# Side chain by side chain: a minibinder for a hemerythrin-like protein

A tryptophan, the largest of the side chains, sits in a helix of the target with a proline and a glycine just after it. Leucines, a tyrosine and several charged residues fill out the surrounding site. The target is a hemerythrin-like domain-containing protein from Alphaproteobacteria, and the sequence shown may be one domain of it.

Target sequence: MPCIILLLQTQHSRLFEAAQTLTHAAGAGSETWPGDLYAFRHLLIRHDRMERDVFQRLDVSTDDGLSRVFDDVLASQPGLDASAVAAAARRMSRIIEVHADAQETDLFPDLIESYRDSLRHQLGDHYARIPADQIELGEPAGA

Starting design, a 90-residue minibinder: MFEEALKLVKEAISLIEEKFDGKDRKNFLGYAYLYFVIFKHDYENPELFSEKGAKDYLDFLKELIKALEDNESNEKINKIFKDYFKKISQ

This is the structural model for those sequences.
Amino acid sequence: MPCIILLLQTQHSRLFEAAQTLTHAAGAGSETWPGDLYAFRHLLIRHDRMERDVFQRLDVSTDDGLSRVFDDVLASQPGLDASAVAAAARRMSRIIEVHADAQETDLFPDLIESYRDSLRHQLGDHYARIPADQIELGEPAGA
Amino acid sequence: MFEEALKLVKEAISLIEEKFDGKDRKNFLGYAYLYFVIFKHDYENPELFSEKGAKDYLDFLKELIKALEDNESNEKINKIFKDYFKKISQ
């Protein structure tokens, strides 16, 4: 089983690829774009959940997550058609890239240095088995 | 109002997941997500929020759930989504 750092890195690559897939599908007006939107957000939620749980166990601070950022980016679009979704996904590609770079160049090397390989693989085994089957809709701000 | 909308959209999502698969399931879930994101954003921004808009959203969700419970066709479910999009785009 891979270590938890490798799982998170793999997720970053998959998120970037999914954002590009959604950008192209929605940009071309493909009939699959609503489904590609669902798939992309599902991957964001899975990544955010794993990251939050792992970072809490490692006493690392967490942010609101990429799924909340995507919801905000979507809501900021002037419309809610395929063109707006493509624009949101394109912006998310850049946001994911920045998120991944910050973690992979600074945080992850520190975690590798701070925690034994056996612990990192134990966490990897645990989180690799958690199904990501539930849609998180979230609470409103200020609630 | 938000708690009621959240409860209804979760119920609609569960019914879609139960009753459809493949492309139609994914597309209906994509639309359900998108419209909830709009509602949540409007709810969180008082200058955008309207009681009529919120009621229209709740009525849409109730219509969608009724149709899903009645095992209506993919065409009917798609029409319910399209009719709501048209309403909120005016």

All structures and changes in binding here come from computation, and none from measurement.

In the starting model, the binder's helix 2 supplies most of the interface. Its Y31 and L34 meet the target's tryptophan, W33, while its Y33 lies against target Y38 and R41. Binder helix 1 runs beside the target loop holding L137, and helix 4 reaches target L80. Each round makes one or two swaps in the current lead, the best design so far, and is judged against it.

## Round 1: K26Q and L29A

With K26Q and L29A, both in helix 2, computed binding goes down sharply. Binder K26 originally rests against target G35, and binder L29 against target Y38, but the variant cannot be placed reliably. Alanine plausibly leaves the tyrosine ring without its hydrophobic cover, although the effects of the two swaps cannot be separated.

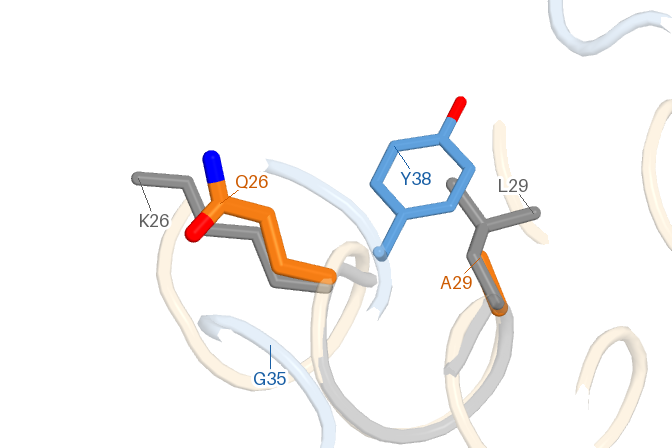
K26Q and L29A beside target G35 and Y38, with old side chains in gray, new ones in orange and target residues in blue. In every panel, a dashed line is a polar contact in that particular model; the text goes by what most predictions agree on, which may be fewer bonds.

## Round 2: F2Q

F2Q, at the start of helix 1, leaves predicted affinity about the same. The phenylalanine touches target P140, whereas glutamine finds no lasting partner. Aromatic rings often pair well with proline, but this pairing seems to contribute little. The starting design remains the current lead.

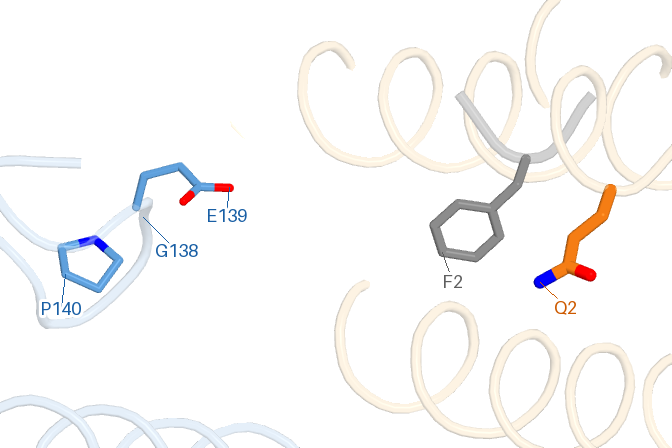
F2Q near target G138, E139 and P140.

## Round 3: G30M and Y31V

Together, G30M and Y31V in helix 2 are predicted to impair binding severely. In the lead, binder G30 just grazes target P34, L37 and Y38, and binder Y31 lies against target W33 and P34. The variant has no dependable bound arrangement. Methionine may crowd a tight space, valine may fail to replace a broad ring, or both.

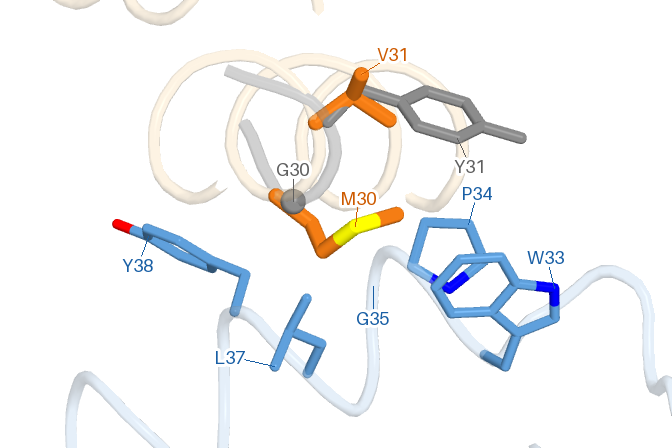
G30M and Y31V laid onto the earlier design's pose, with target W33, P34, L37 and Y38.

## Round 4: N27S and Y33L

Predicted affinity decreases steeply when helix 2 takes N27S and Y33L. Binder N27 normally touches target P34 and hydrogen-bonds to the backbone of target E31 and G35. Binder Y33 contacts target Y38, R41 and L137, with a hydrogen bond to the arginine. The variant's placement is uncertain, and either swap could be responsible: serine has less reach than asparagine, and leucine's side chain cannot form hydrogen bonds.

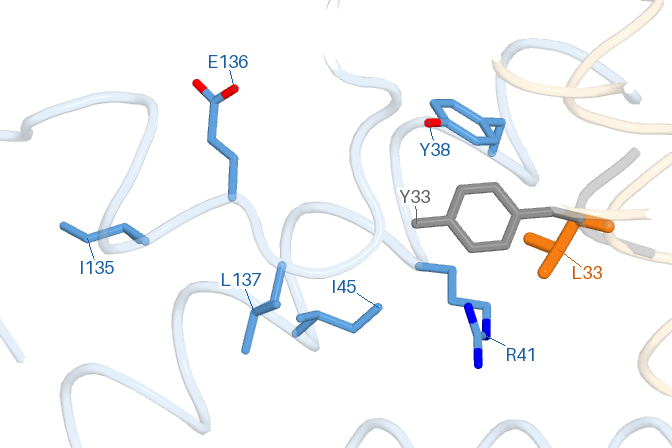
Y33L among target Y38, R41 and L137.

## Round 5: Y33L

Y33L alone also sends computed binding far down. Where tyrosine sits among target Y38, R41 and L137, leucine yields no trustworthy complex. This swap is therefore enough to cause a large loss, which leaves the effect of N27S unknown. Hydrophobicity by itself appears insufficient here, and the ring, its hydroxyl or both probably matter.

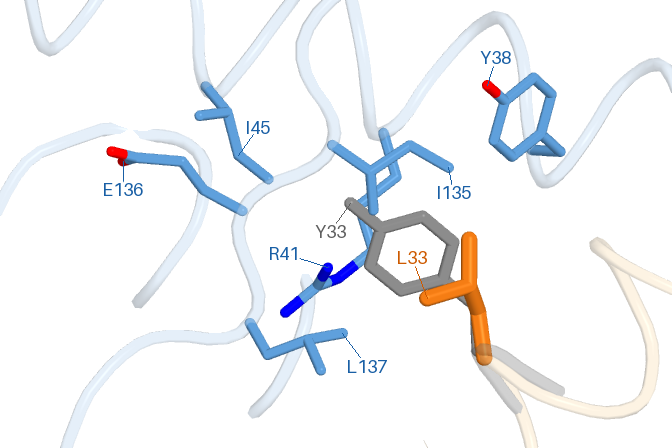
Y33L with target Y38, R41, I45 and L137.

## Round 6: G30I

Introducing G30I into helix 2 greatly decreases predicted affinity. The glycine only brushes target P34, L37 and Y38, yet with isoleucine the binder has no well-defined position. The likely reason is that glycine, having no side chain, lets the helix approach closely. That reading also fits the G30M variant.

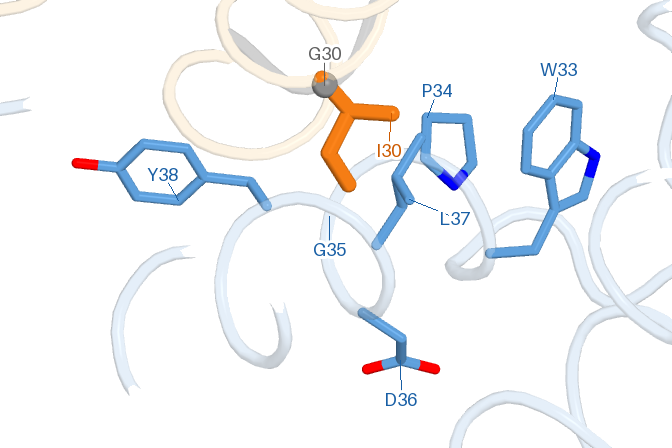
G30I laid onto the earlier design's pose, with target P34, L37 and Y38.

## Round 7: Y33E

The helix 2 swap Y33E is predicted to impair binding heavily. Tyrosine hydrogen-bonds to target R41, and glutamate could in principle form a salt bridge there, but no reliable complex emerges. Taken with Y33L, this suggests that neither charge nor aliphatic bulk can replace a large ring with a polar tip.

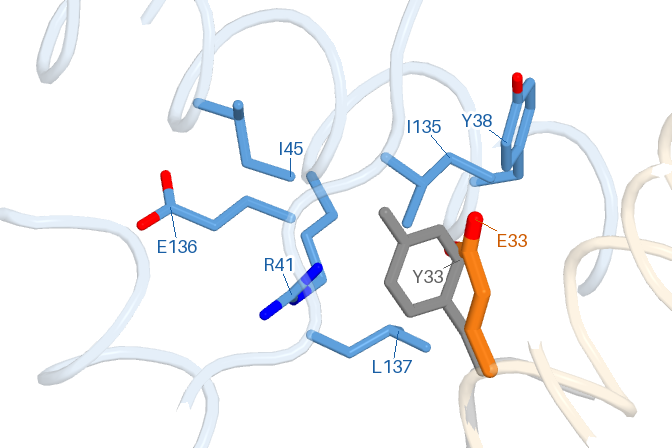
Y33E laid onto the earlier design's pose, with target Y38, R41 and L137.

## Round 8: L6F and K40A

Computed binding drops a long way with L6F in helix 1 and K40A in helix 2. Beforehand, binder L6 touches target L137, and binder K40 sits near the similarly positive target R68. Afterward, the model is too uncertain to show contacts. Removing a repulsion would ordinarily help, so suspicion falls on the bulkier phenylalanine, but neither swap is tested alone. The starting design is still the current lead.

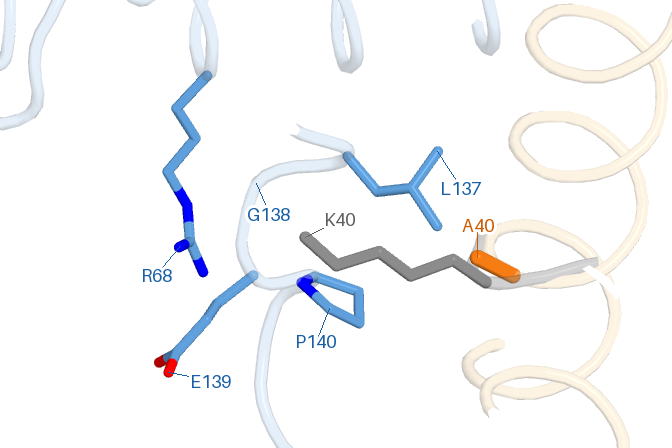
K40A near target R68 and residues L137 to P140.

## Round 9: R25Q

With R25Q in helix 2, predicted affinity increases. Neither arginine nor glutamine keeps contact with the target, but binder Y33 gains a contact with target D71. The swap may subtly alter how the helix sits, so any benefit looks indirect. R25Q is carried forward in the current lead.

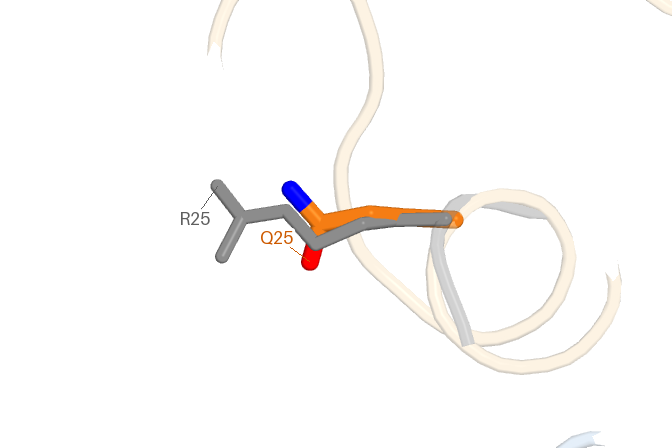
R25Q, with no target residue close enough to be drawn.

## Round 10: I13V and D42N

The pairing of I13V in helix 1 with D42N in helix 2 is predicted to improve binding. The shorter valine gives up isoleucine's contact with target I135, and binder position 42 has no regular target partner before or after.

Elsewhere, binder L34 now meets target L37. In helix 4, binder F85 reaches target W33 and binder S89 hydrogen-bonds to the backbone of target L80. A small shift in seating could explain this, though neither swap can claim the credit alone. Both join the current lead.

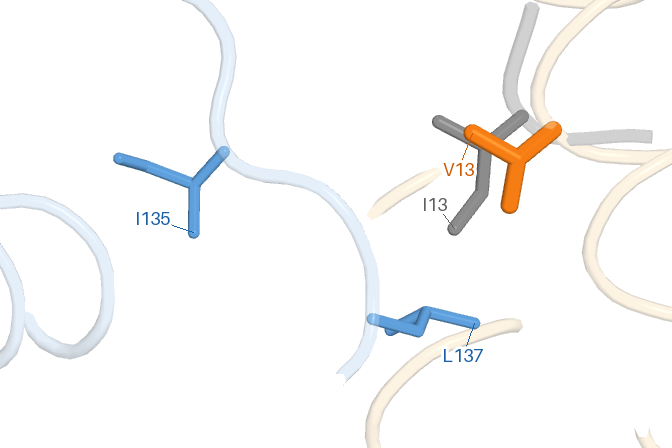
I13V beside target I135 and L137.

## Round 11: D24A

After D24A in helix 2, computed binding goes down drastically. Neither residue engages the target consistently, and the loss of binder L34's contact with target L37 hardly explains so large an effect. Aspartate near the beginning of a helix often stabilizes it, which is one possible role here. The current lead keeps D24.

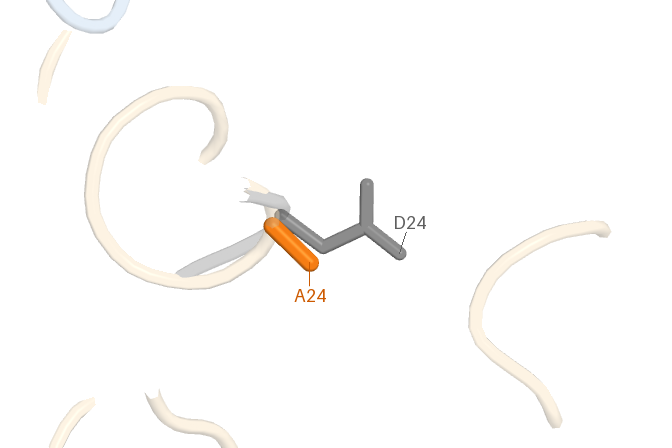
D24A, with no target residue near enough to show.

## Round 12: K55Q

K55Q makes no appreciable difference to computed binding. This helix 3 position holds no persistent target contact as lysine or as glutamine, so its charge seems unimportant to the interface. The swap is not retained.

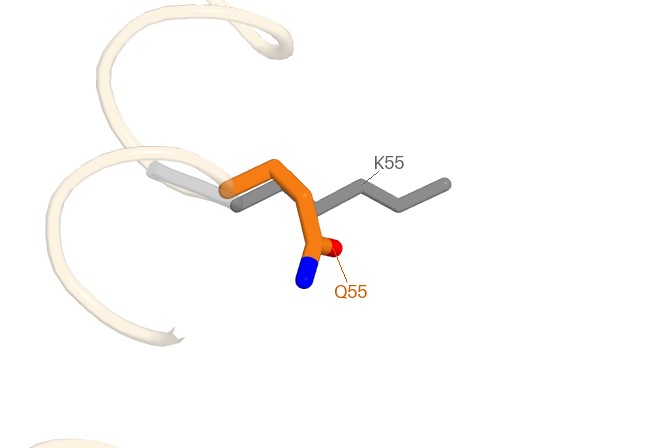
K55Q, with no target residue within drawing distance.

## Round 13: L29Q

Predicted affinity decreases with L29Q in helix 2. Like leucine, glutamine lies against target Y38, but a polar amide is probably a poorer cover for the ring. Binder K23 gains a salt bridge to target E31, and binder Y35 meets target L80. Meanwhile binder F85 leaves target W33, and binder S89 loses its hydrogen bond to target L80. The new contacts apparently do not compensate, and leucine stays.

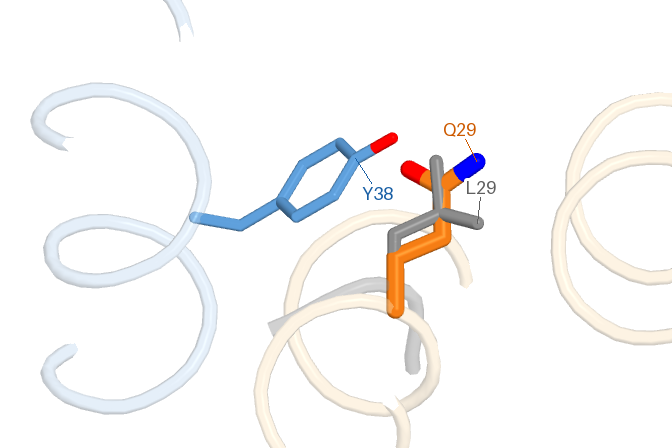
L29Q against target Y38.

## Round 14: Y31I

Y31I, in helix 2, is predicted to impair binding. Isoleucine still touches target W33 and P34, and binder Y35 gains target L80. However, binder F85 loses target W33 and D81, and the hydrogen bond from binder S89 to target L80 disappears. A flat ring may seat the binder better than a branched side chain does, which would also fit the Y31V variant. The current lead is unchanged.

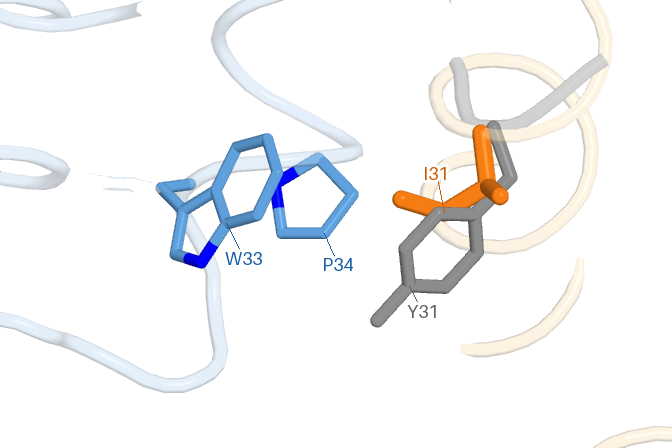
Y31I against target W33 and P34.

## Round 15: Y35F

Computed binding goes up when Y35F removes a hydroxyl from helix 2. Neither ring makes sustained contact with the target, so the contacts do not explain the gain. Binder L34 even loses target L37, as it does with D24A, suggesting that this contact decides little. Y35F enters the current lead.

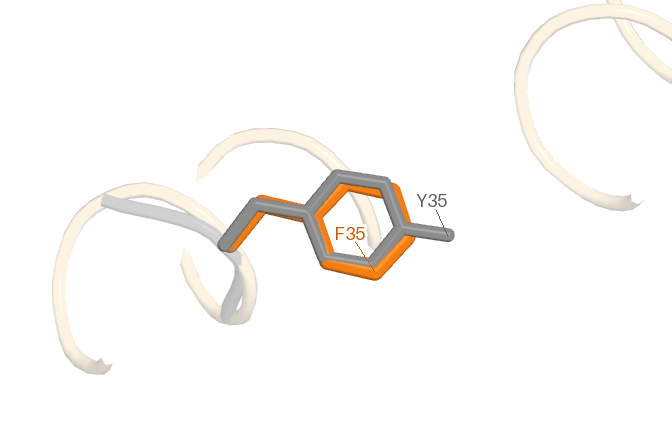
Y35F, with no target residue close enough to appear.

## Round 16: V9A and K55Q

Combining V9A in helix 1 with K55Q in helix 3 leaves predicted affinity essentially level. Binder V9 rests against target L137, which alanine only skims, and binder position 55 again has no target partner. Binder Y33 loses its packing against target D71 without evident cost, a caution against crediting that contact for the gain from R25Q. Neither swap is kept.

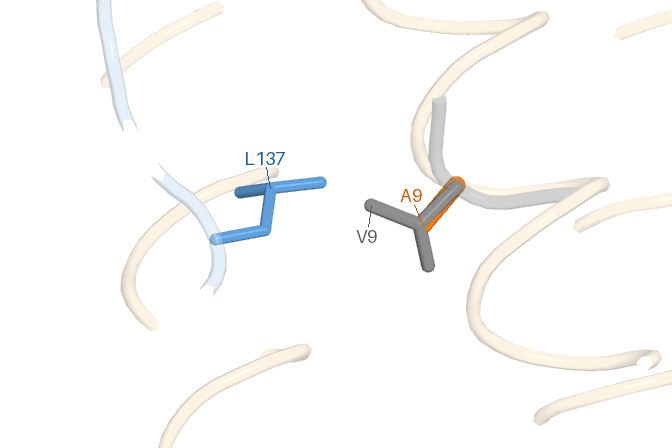
V9A beside target L137.

## The resulting design

The best design overall comes from round 15 and carries I13V, R25Q, Y35F and D42N. Its predicted binding is far better than that of the starting design, although none of the new side chains holds a steady contact with the target.

Final sequence: MFEEALKLVKEAVSLIEEKFDGKDQKNFLGYAYLFFVIFKHNYENPELFSEKGAKDYLDFLKELIKALEDNESNEKINKIFKDYFKKISQ

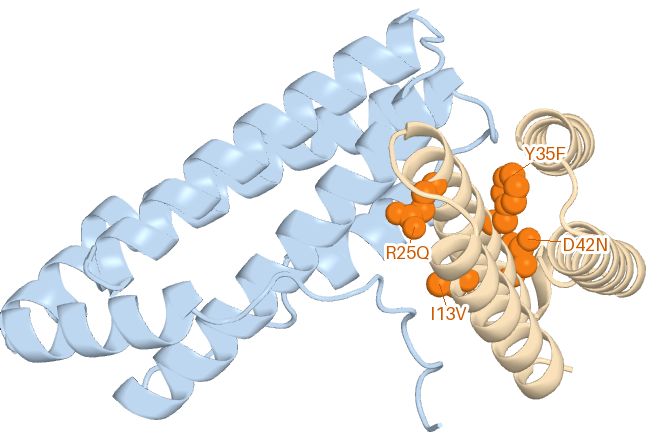
The whole final complex, with the target in pale blue, the binder in pale orange and side chains that differ from the start as orange spheres.

## What this target wants from a binder

The predictions favor a closely seated helix 2 with glycine at position 30 and aromatic rings nearby. Tyrosine is preferred at binder position 33, where in the final model it contacts target L37, R41, F70, D71 and L74 and hydrogen-bonds to R41 and D71. Binder position 31 favors tyrosine against target W33 and P34, and position 29 favors hydrophobic leucine against target Y38.

Around this center, binder N27 hydrogen-bonds to the target backbone, binder L34 and F85 offer hydrophobic surface to target W33, and binder I38, I88 and S89 gather at target L80. These roles rest on the modelled structure, since none of these positions is changed alone.

The predictions argue against bulk at binder position 30, leucine or glutamate at 33, a branched aliphatic residue at 31, glutamine at 29 and alanine in place of D24. They favor preserving the central contacts and making conservative swaps around them, checking each one, because even a residue outside the interface can move predicted binding in either direction.